# Minibinder mutations against a DUF2442 domain-containing protein from Bacteroidota

Target sequence: MSVSNDIAIQNAAYLDGYRISILFNNGKNKIVDFSPFVTNNNKAALSKYKILSNFKKFEIGEGNIVWGKNWDLIFPVYELYQGKIKN

Starting binder: NPPRRPPTAQQQEFADEALEEARAKYTDPEEIVEAALRLLKRRFGRGVDEAIINYIAQQVDGIDADTVERILARVQ

A model of the two together, with the target as the first chain:
């Protein structure tokens, strides 16, 4: 397996509200508040994730946080790493 | 192990934004596709999957499978 210099999410754990604790592959941990992302969007694809039970059902796909079994929602990993939470 | 499915509406949106930015800088089809993929790679890293790649190649005339392979070898 080749070593990648890409930033990738290694693990993510739900905290509360719209906050998720994210561990990146470089060992850095960040608590990310997704409320600006979830509350400031007008897109139909995002509206169901305002419901916390749906929001909690995230997974890690190809080093990115994703929602839905077909990845209806993917949040760019580099923006999470930089602390930029926007729609 | 990218998913084998058409891009979602959100993935198309990200790709369209990248293409718009690339077309503002380049007119050559290969340069447009390469620039768009580099923009997406800078955001998603490993998350630039087959669905997004195929969508971008389809939006730009004159891009065939061999060209996509060459671009991907450079963008990694």
């Amino acid at each position: 397996m080749s070593v990648s210099n890409d930033i990738a999410i290694q693990n993510a754990a739900y905290l509360d509200g719209y906050r998720i604790s994210i561990l990146f592959n470089n060992g850095k941990n960040k608590i990310v508040d997704f409320s600006p992302f979830v509350t400031n969007n007008n897109k139909a694809a995002l509206s169901k994730y305002k419901i916390l039970s749906n929001f909690k059902k995230f997974e890690i796909g190809e080093g990115n946080i994703v929602w839905g079994k077909n990845w209806d929602l993917i949040f760019p990993v580099y923006e999470l790493y930089q602390g930029k939470i926007k729609n | 192990n990218p998913p084998r499915r058409p891009p979602t509406a959100q993935q198309q949106e990200f790709a369209d934004e990248a293409l718009e930015e690339a077309r503002a800088k380049y007119t050559d089809p290969e340069e447009i596709v390469e620039a768009a993929l580099r923009l997406l790679k800078r955001r998603f890293g490993r998350g630039v999957d087959e669905a997004i790649i195929n969508y971008i190649a389809q939006q730009v005339d004159g891009i065939d499978a061999d060209t996509v392979e060459r671009i991907l070898a450079r963008v990694q």

All structures and binding outcomes described here were computed predictions, and none was measured experimentally.

## Step 1. Phe44Leu

The Phe44Leu variant was predicted to bind the target more avidly than the starting design. In the binder's second helix, Phe44 had rested against target Asn64, Ile74 and Pro76. Leucine kept the backbone hydrogen bond to Asn64 but packed only against Pro76, while binder Gln10 and Phe14 gained packing against Ile74. The smaller side chain may have made room for the first helix to settle onto this nonpolar patch. The variant became the template, the best design so far and the basis for further mutations.

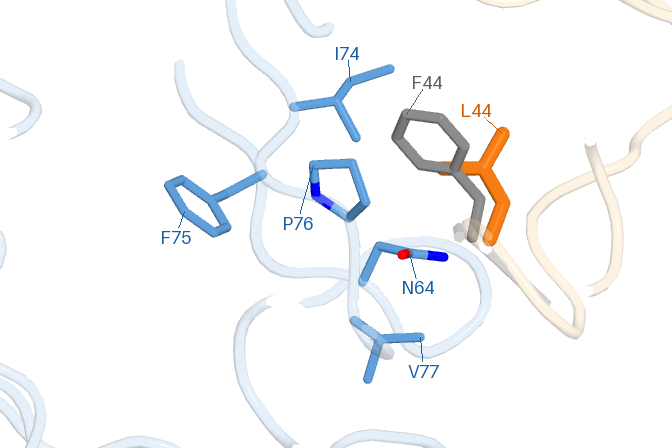
Phe44Leu beside target Asn64, Ile74 and Pro76, with the old side chain in gray, the new one in orange and target residues in blue. Here and below, any dashes link polar atoms that lie close in one sampled model; the text follows the consensus of the predictions, so the two can differ.

## Step 2. Thr8Ser

When Thr8Ser was introduced, the modelled complex was tighter. Thr8, in the loop before the binder's first helix, had only grazed target Asn70, Trp71 and Ile74. Serine lay against Trp71 and hydrogen-bonded to its backbone, so losing the methyl group probably let the hydroxyl approach more closely. The mutation was carried forward.

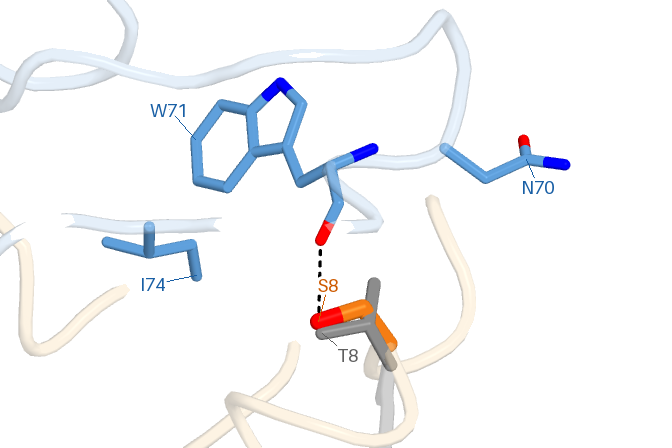
Thr8Ser with target Asn70, Trp71 and Ile74.

## Step 3. Asp49Ile

The Asp49Ile variant was expected to show far weaker binding than the template. Asp49, in the loop after the binder's second helix, had made only glancing contact with target Glu62 and Trp71, yet the variant could not be placed reliably on the target. Such light contacts did not explain the loss, although a branched, nonpolar residue may have distorted the loop. Aspartate was retained.

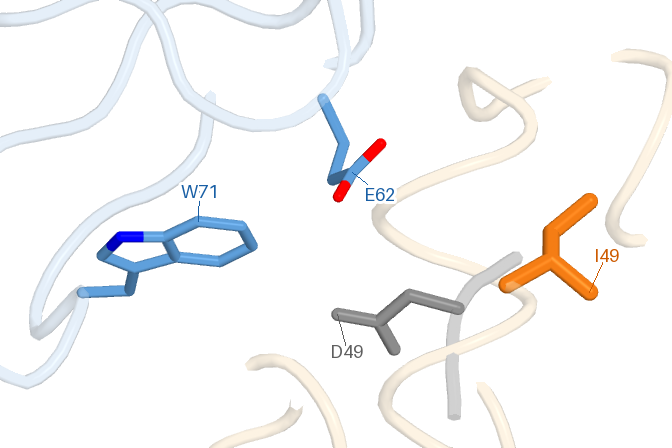
Asp49Ile overlaid on the template's pose, near target Glu62 and Trp71.

## Step 4. Glu13Gln

The Glu13Gln variant was predicted to bind about as well as the template. Glu13, in the binder's first helix, had formed a salt bridge with target Lys43, whereas the similarly sized but neutral glutamine found no lasting partner. That charge pair therefore seemed to contribute little. The template was unchanged.

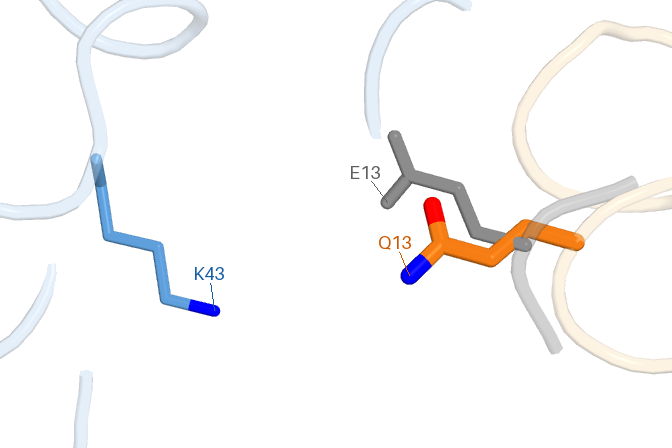
Glu13Gln with target Lys43.

## Step 5. Gln10Arg

With Gln10Arg, the computed complex was weaker. From the binder's first helix, Gln10 had both packed against target Ile74 and hydrogen-bonded to its backbone. Arginine preserved the packing but lost the bond, which suggested that the shorter amide had the better geometry for meeting the target's main chain. Glutamine stayed.

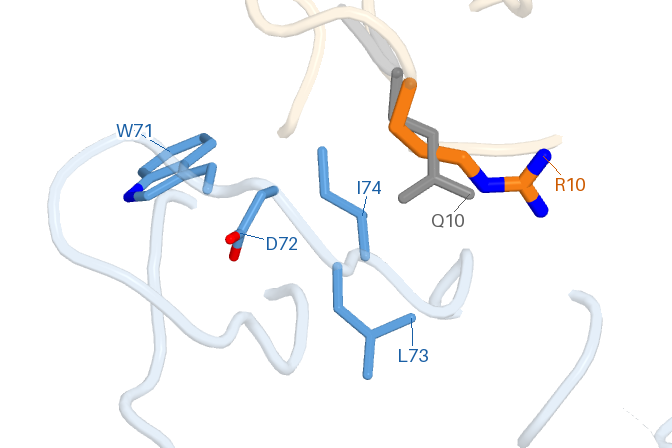
Gln10Arg with target Trp71, Asp72, Leu73 and Ile74.

## Step 6. Ser8Gln

Ser8Gln was expected to give much weaker binding than the template. Binder Ser8 had nestled against target Trp71 and bonded to its backbone, but with glutamine no dependable bound arrangement emerged. Glutamine can also form hydrogen bonds, so its length was the likelier problem, consistent with serine's earlier advantage over threonine. The mutation was dropped.

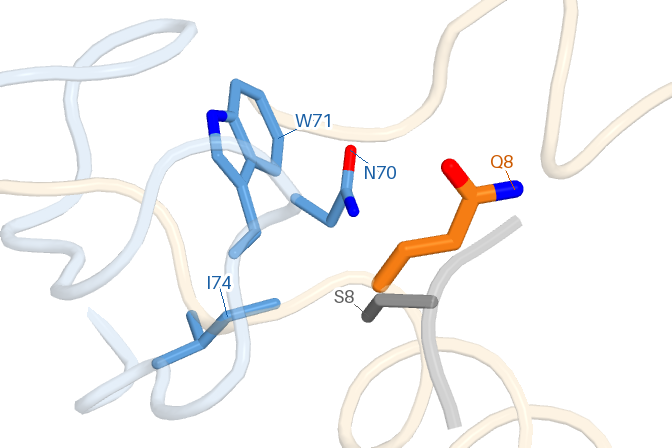
Ser8Gln superimposed on the template's pose, beside target Asn70, Trp71 and Ile74.

## Step 7. Leu44Tyr

The Leu44Tyr variant was predicted to bind far less avidly than the template. Tyrosine kept leucine's backbone bond to target Asn64 and its contact with Pro76. It also reached target Ile74, while binder Phe14 lost its packing there. As with the original phenylalanine, an aromatic ring at position 44 appeared to compete with Phe14, and the hydroxyl may have added to the crowding. Leucine remained.

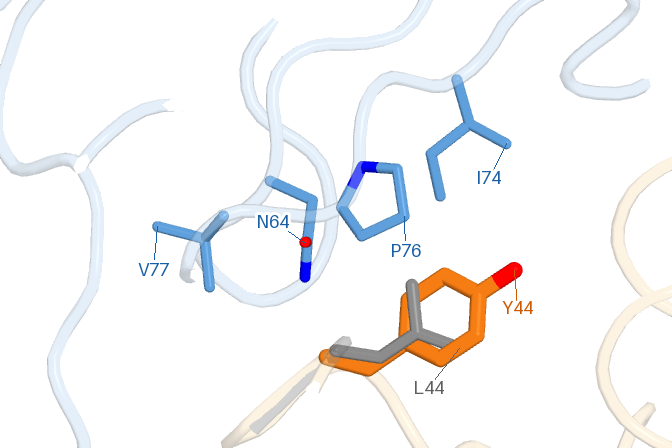
Leu44Tyr among target Asn64, Ile74, Pro76 and Val77.

## Step 8. Arg43Lys

When Arg43Lys was introduced, the modelled complex was weaker. Arg43, in the binder's second helix, had lain against target Pro76, formed a salt bridge with Glu79 and made backbone-to-backbone hydrogen bonds with Val77 and Tyr78. Lysine retained all of this except the Val77 bond. Positive charge alone seemed insufficient, and arginine's longer reach may have helped align the backbone. The template kept arginine.

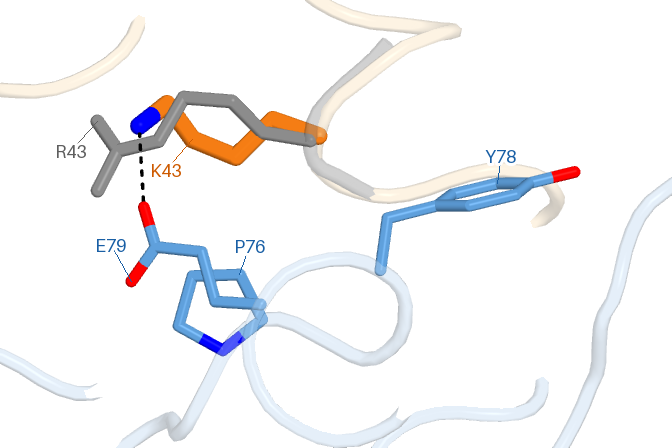
Arg43Lys with target Pro76, Tyr78 and Glu79.

## Step 9. Arg43Gln

The Arg43Gln variant was expected to show weaker binding than the template. Of arginine's interactions, only the backbone bond to target Tyr78 survived, and those with Pro76, Val77 and Glu79 disappeared. A shorter, neutral side chain was presumably unable to span the proline and engage the acid. The variant was set aside.

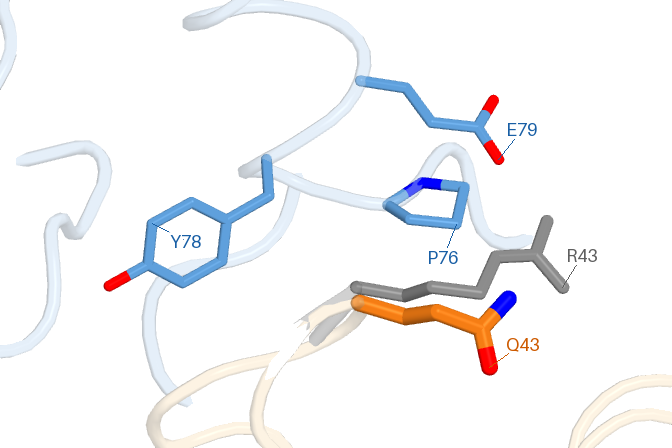
Arg43Gln beside target Pro76, Tyr78 and Glu79.

## Step 10. Gly47Lys

The Gly47Lys variant was predicted to bind much less avidly than the template. Gly47, in the loop following the binder's second helix, had made a main-chain hydrogen bond with the backbone of target Glu62. With lysine, the binder's position became uncertain. Glycine permits close approaches and unusual backbone angles, either of which this bond may have required, and it stayed in the template.

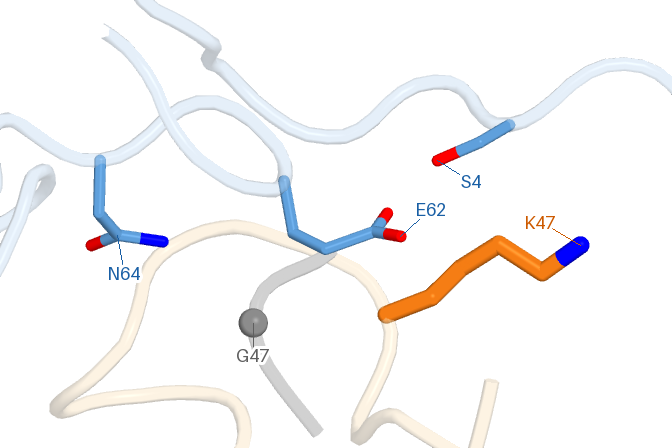
Gly47Lys overlaid on the template's pose, with target Ser4, Glu62 and Asn64.

## Step 11. Arg43His

With Arg43His, the computed complex was far weaker. Histidine kept the backbone bonds to target Val77 and Tyr78, but lost the packing against Pro76 and replaced the Glu79 salt bridge with a hydrogen bond. The backbone bonds apparently could not make up for a short, mostly uncharged side chain, though the contacts did not explain why histidine fared worse than glutamine. Arginine was retained.

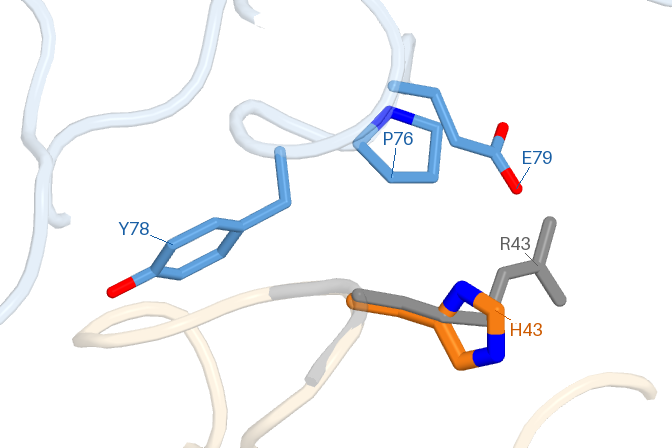
Arg43His near target Pro76, Tyr78 and Glu79.

## Step 12. Asp49Pro

Asp49Pro was expected to give far weaker binding than the template. Where aspartate had only brushed target Glu62 and Trp71, proline packed against Trp71. Binder Ser8 also gained contact with target Asp72, and binder Gln11 bonded to the Trp71 backbone, but binder Phe14 came away from target Ile74. The rigid proline may have shifted the binder, trading valuable nonpolar packing for less useful contacts. It was not carried forward.

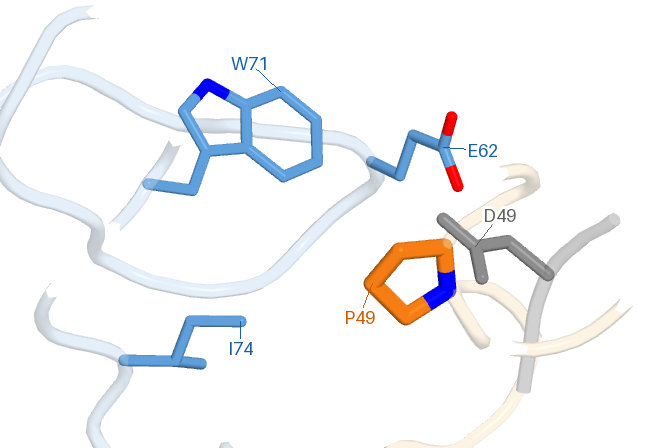
Asp49Pro with target Glu62, Trp71 and Ile74.

## Step 13. Leu39Ile and Lys41Tyr

The variant carrying Leu39Ile and Lys41Tyr was predicted to bind more avidly than the template. Both positions lay in the binder's second helix, and residue 39 had no persistent target contact before or after. At position 41, lysine's salt bridge to target Asp6 gave way to a hydrogen bond from tyrosine, while binder Arg46 gained a salt bridge to Asp6. This reorganization plausibly helped, but neither mutation was tested alone, so the credit could not be divided. Both entered the template.

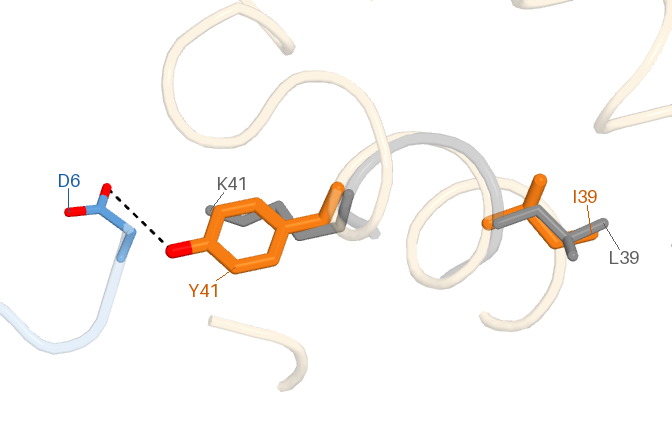
Lys41Tyr and Leu39Ile with target Asp6.

## Step 14. Asn1Ile and Glu13Met

When Asn1Ile and Glu13Met were introduced together, the modelled complex was weaker. The binder's first residue did not engage the target in either form, and methionine gave up Glu13's salt bridge to target Lys43. Because Glu13Gln had removed that bridge at no evident cost, the contacts alone did not account for the decline. Either new nonpolar residue could have been responsible, and neither was kept.

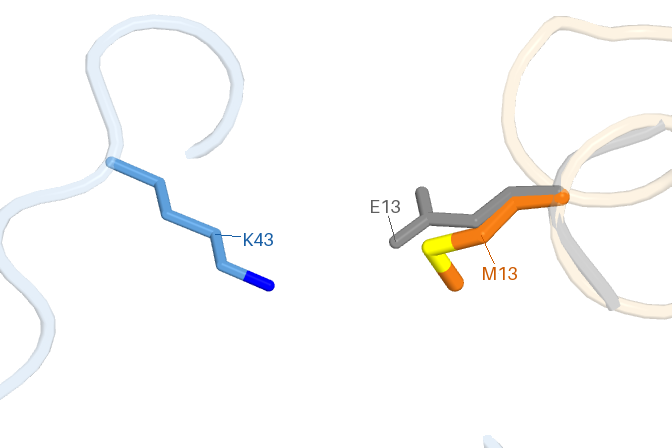
Glu13Met with target Lys43.

## Step 15. Asp49Asn

The Asp49Asn variant was expected to show binding on par with the template. Asparagine turned aspartate's marginal contact with target Glu62 into packing and a hydrogen bond, without a net benefit. Taken with the isoleucine and proline results, this suggested that the loop needed a small polar residue but not necessarily a charge. The template kept Asp49.

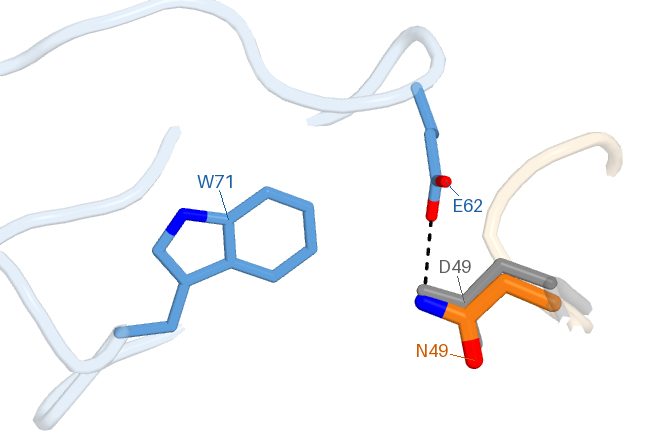
Asp49Asn beside target Glu62 and Trp71.

## Step 16. Arg43Leu

The Arg43Leu variant was predicted to bind far less avidly than the template. Leucine touched target Pro76 and Glu79 and kept the backbone bond to Tyr78, but the salt bridge and the Val77 bond were gone. Further away, binder Ser8 lost its packing against target Trp71, and binder Tyr41 its bond to target Asp6. Placing a hydrocarbon beside Glu79 seemed to unsettle the wider interface, and the mutation was discarded.

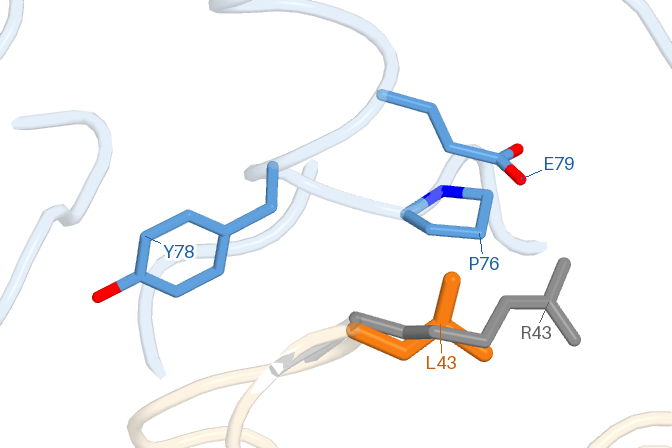
Arg43Leu with target Pro76, Tyr78 and Glu79.

## Step 17. Arg5Phe and Arg43Leu

With Arg5Phe and Arg43Leu combined, the computed complex was much weaker. Arg5, in the binder's opening loop, had leaned on target Trp71 and hydrogen-bonded to the backbone of Lys69, while Arg43 had held the stretch from Pro76 to Glu79. The variant gave no trustworthy placement from which to read new contacts. Arg43Leu had been very costly alone, so Arg5Phe offered no rescue, but its own effect remained unknown. Both arginines stayed.

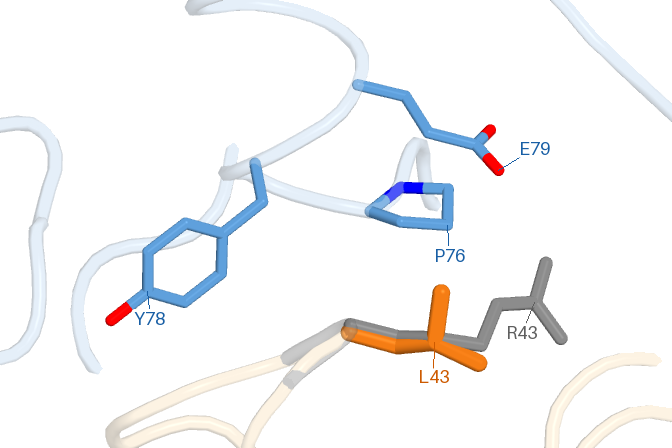
Arg43Leu in the double variant, near target Pro76, Tyr78 and Glu79.

## Step 18. Phe14Leu

Phe14Leu was expected to give far weaker binding than the template. From the binder's first helix, Phe14 had covered target Ile74 and Pro76, and with leucine the complex had no well-defined arrangement. Since leucine is also nonpolar, the reach and broad face of the ring probably mattered. Phenylalanine was retained.

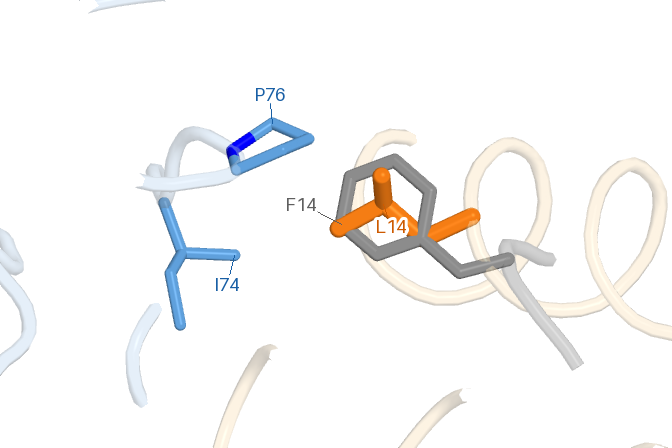
Phe14Leu with target Ile74 and Pro76.

## Step 19. Ser8Thr and Arg46Gly

The variant carrying Ser8Thr and Arg46Gly was predicted to bind much less avidly than the template. Binder Ser8 had engaged target Trp71, while Arg46, in the loop after the second helix, had paired with target Asp6 and rested against Ala8. No reliable bound structure was obtained. Threonine had already proved less favorable at position 8, and glycine removed a salt-bridging side chain and may have loosened the loop, but their shares of the loss were not separated. Neither was adopted.

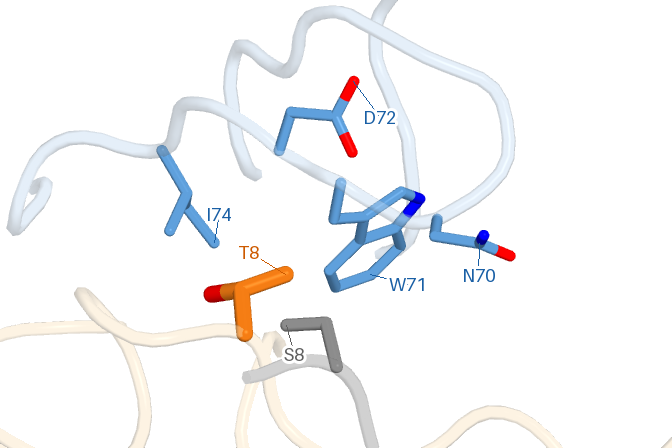
Ser8Thr with target Asn70, Trp71, Asp72 and Ile74.

## Final design

The best design carried Thr8Ser, Leu39Ile, Lys41Tyr and Phe44Leu. It was predicted to bind far better than the starting design, and its interface was modelled with confidence.

Final binder: NPPRRPPSAQQQEFADEALEEARAKYTDPEEIVEAALRILYRRLGRGVDEAIINYIAQQVDGIDADTVERILARVQ

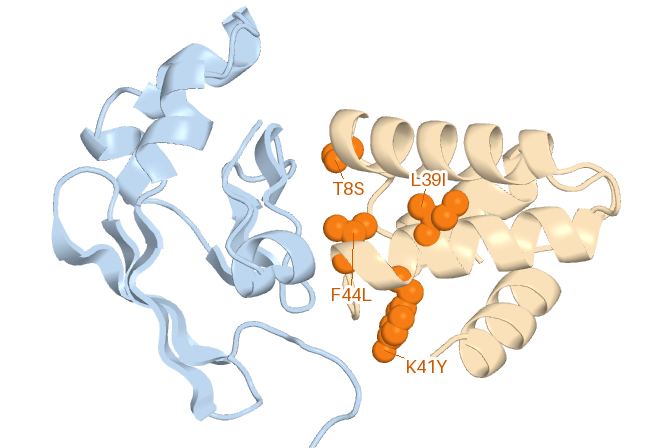
The whole final complex, with the target in pale blue, the binder in pale orange and side chains that differ from the start as orange spheres.

## What this target wants from a binder

At target Ile74 and Pro76, the predictions favored an aromatic residue at binder position 14 paired with a smaller aliphatic one at 44, supported by Gln10 bonding to the Ile74 backbone. Position 43 called for arginine, which combined packing against Pro76, backbone bonds to Val77 and Tyr78, and a salt bridge to Glu79. Every replacement tried there lowered predicted binding.

Around target Trp71, the predictions preferred a small hydroxyl side chain, Ser8, with binder Arg5 and Gln11 also packed against that residue. At target Glu62, they favored Gly47 for the backbone bond and a small polar residue, aspartate or asparagine, at binder position 49. Binder Tyr41 and Arg46 shared target Asp6 in the best design, although their individual contributions were not isolated. The salt bridge from Glu13 to target Lys43 appeared dispensable.

The predictions argued against aromatic rings at binder position 44, anything larger than serine at 8, arginine at 10, leucine at 14, lysine at 47, and isoleucine or proline at 49. Added contacts did not guarantee a better design, particularly when they came at the expense of Phe14's packing against target Ile74.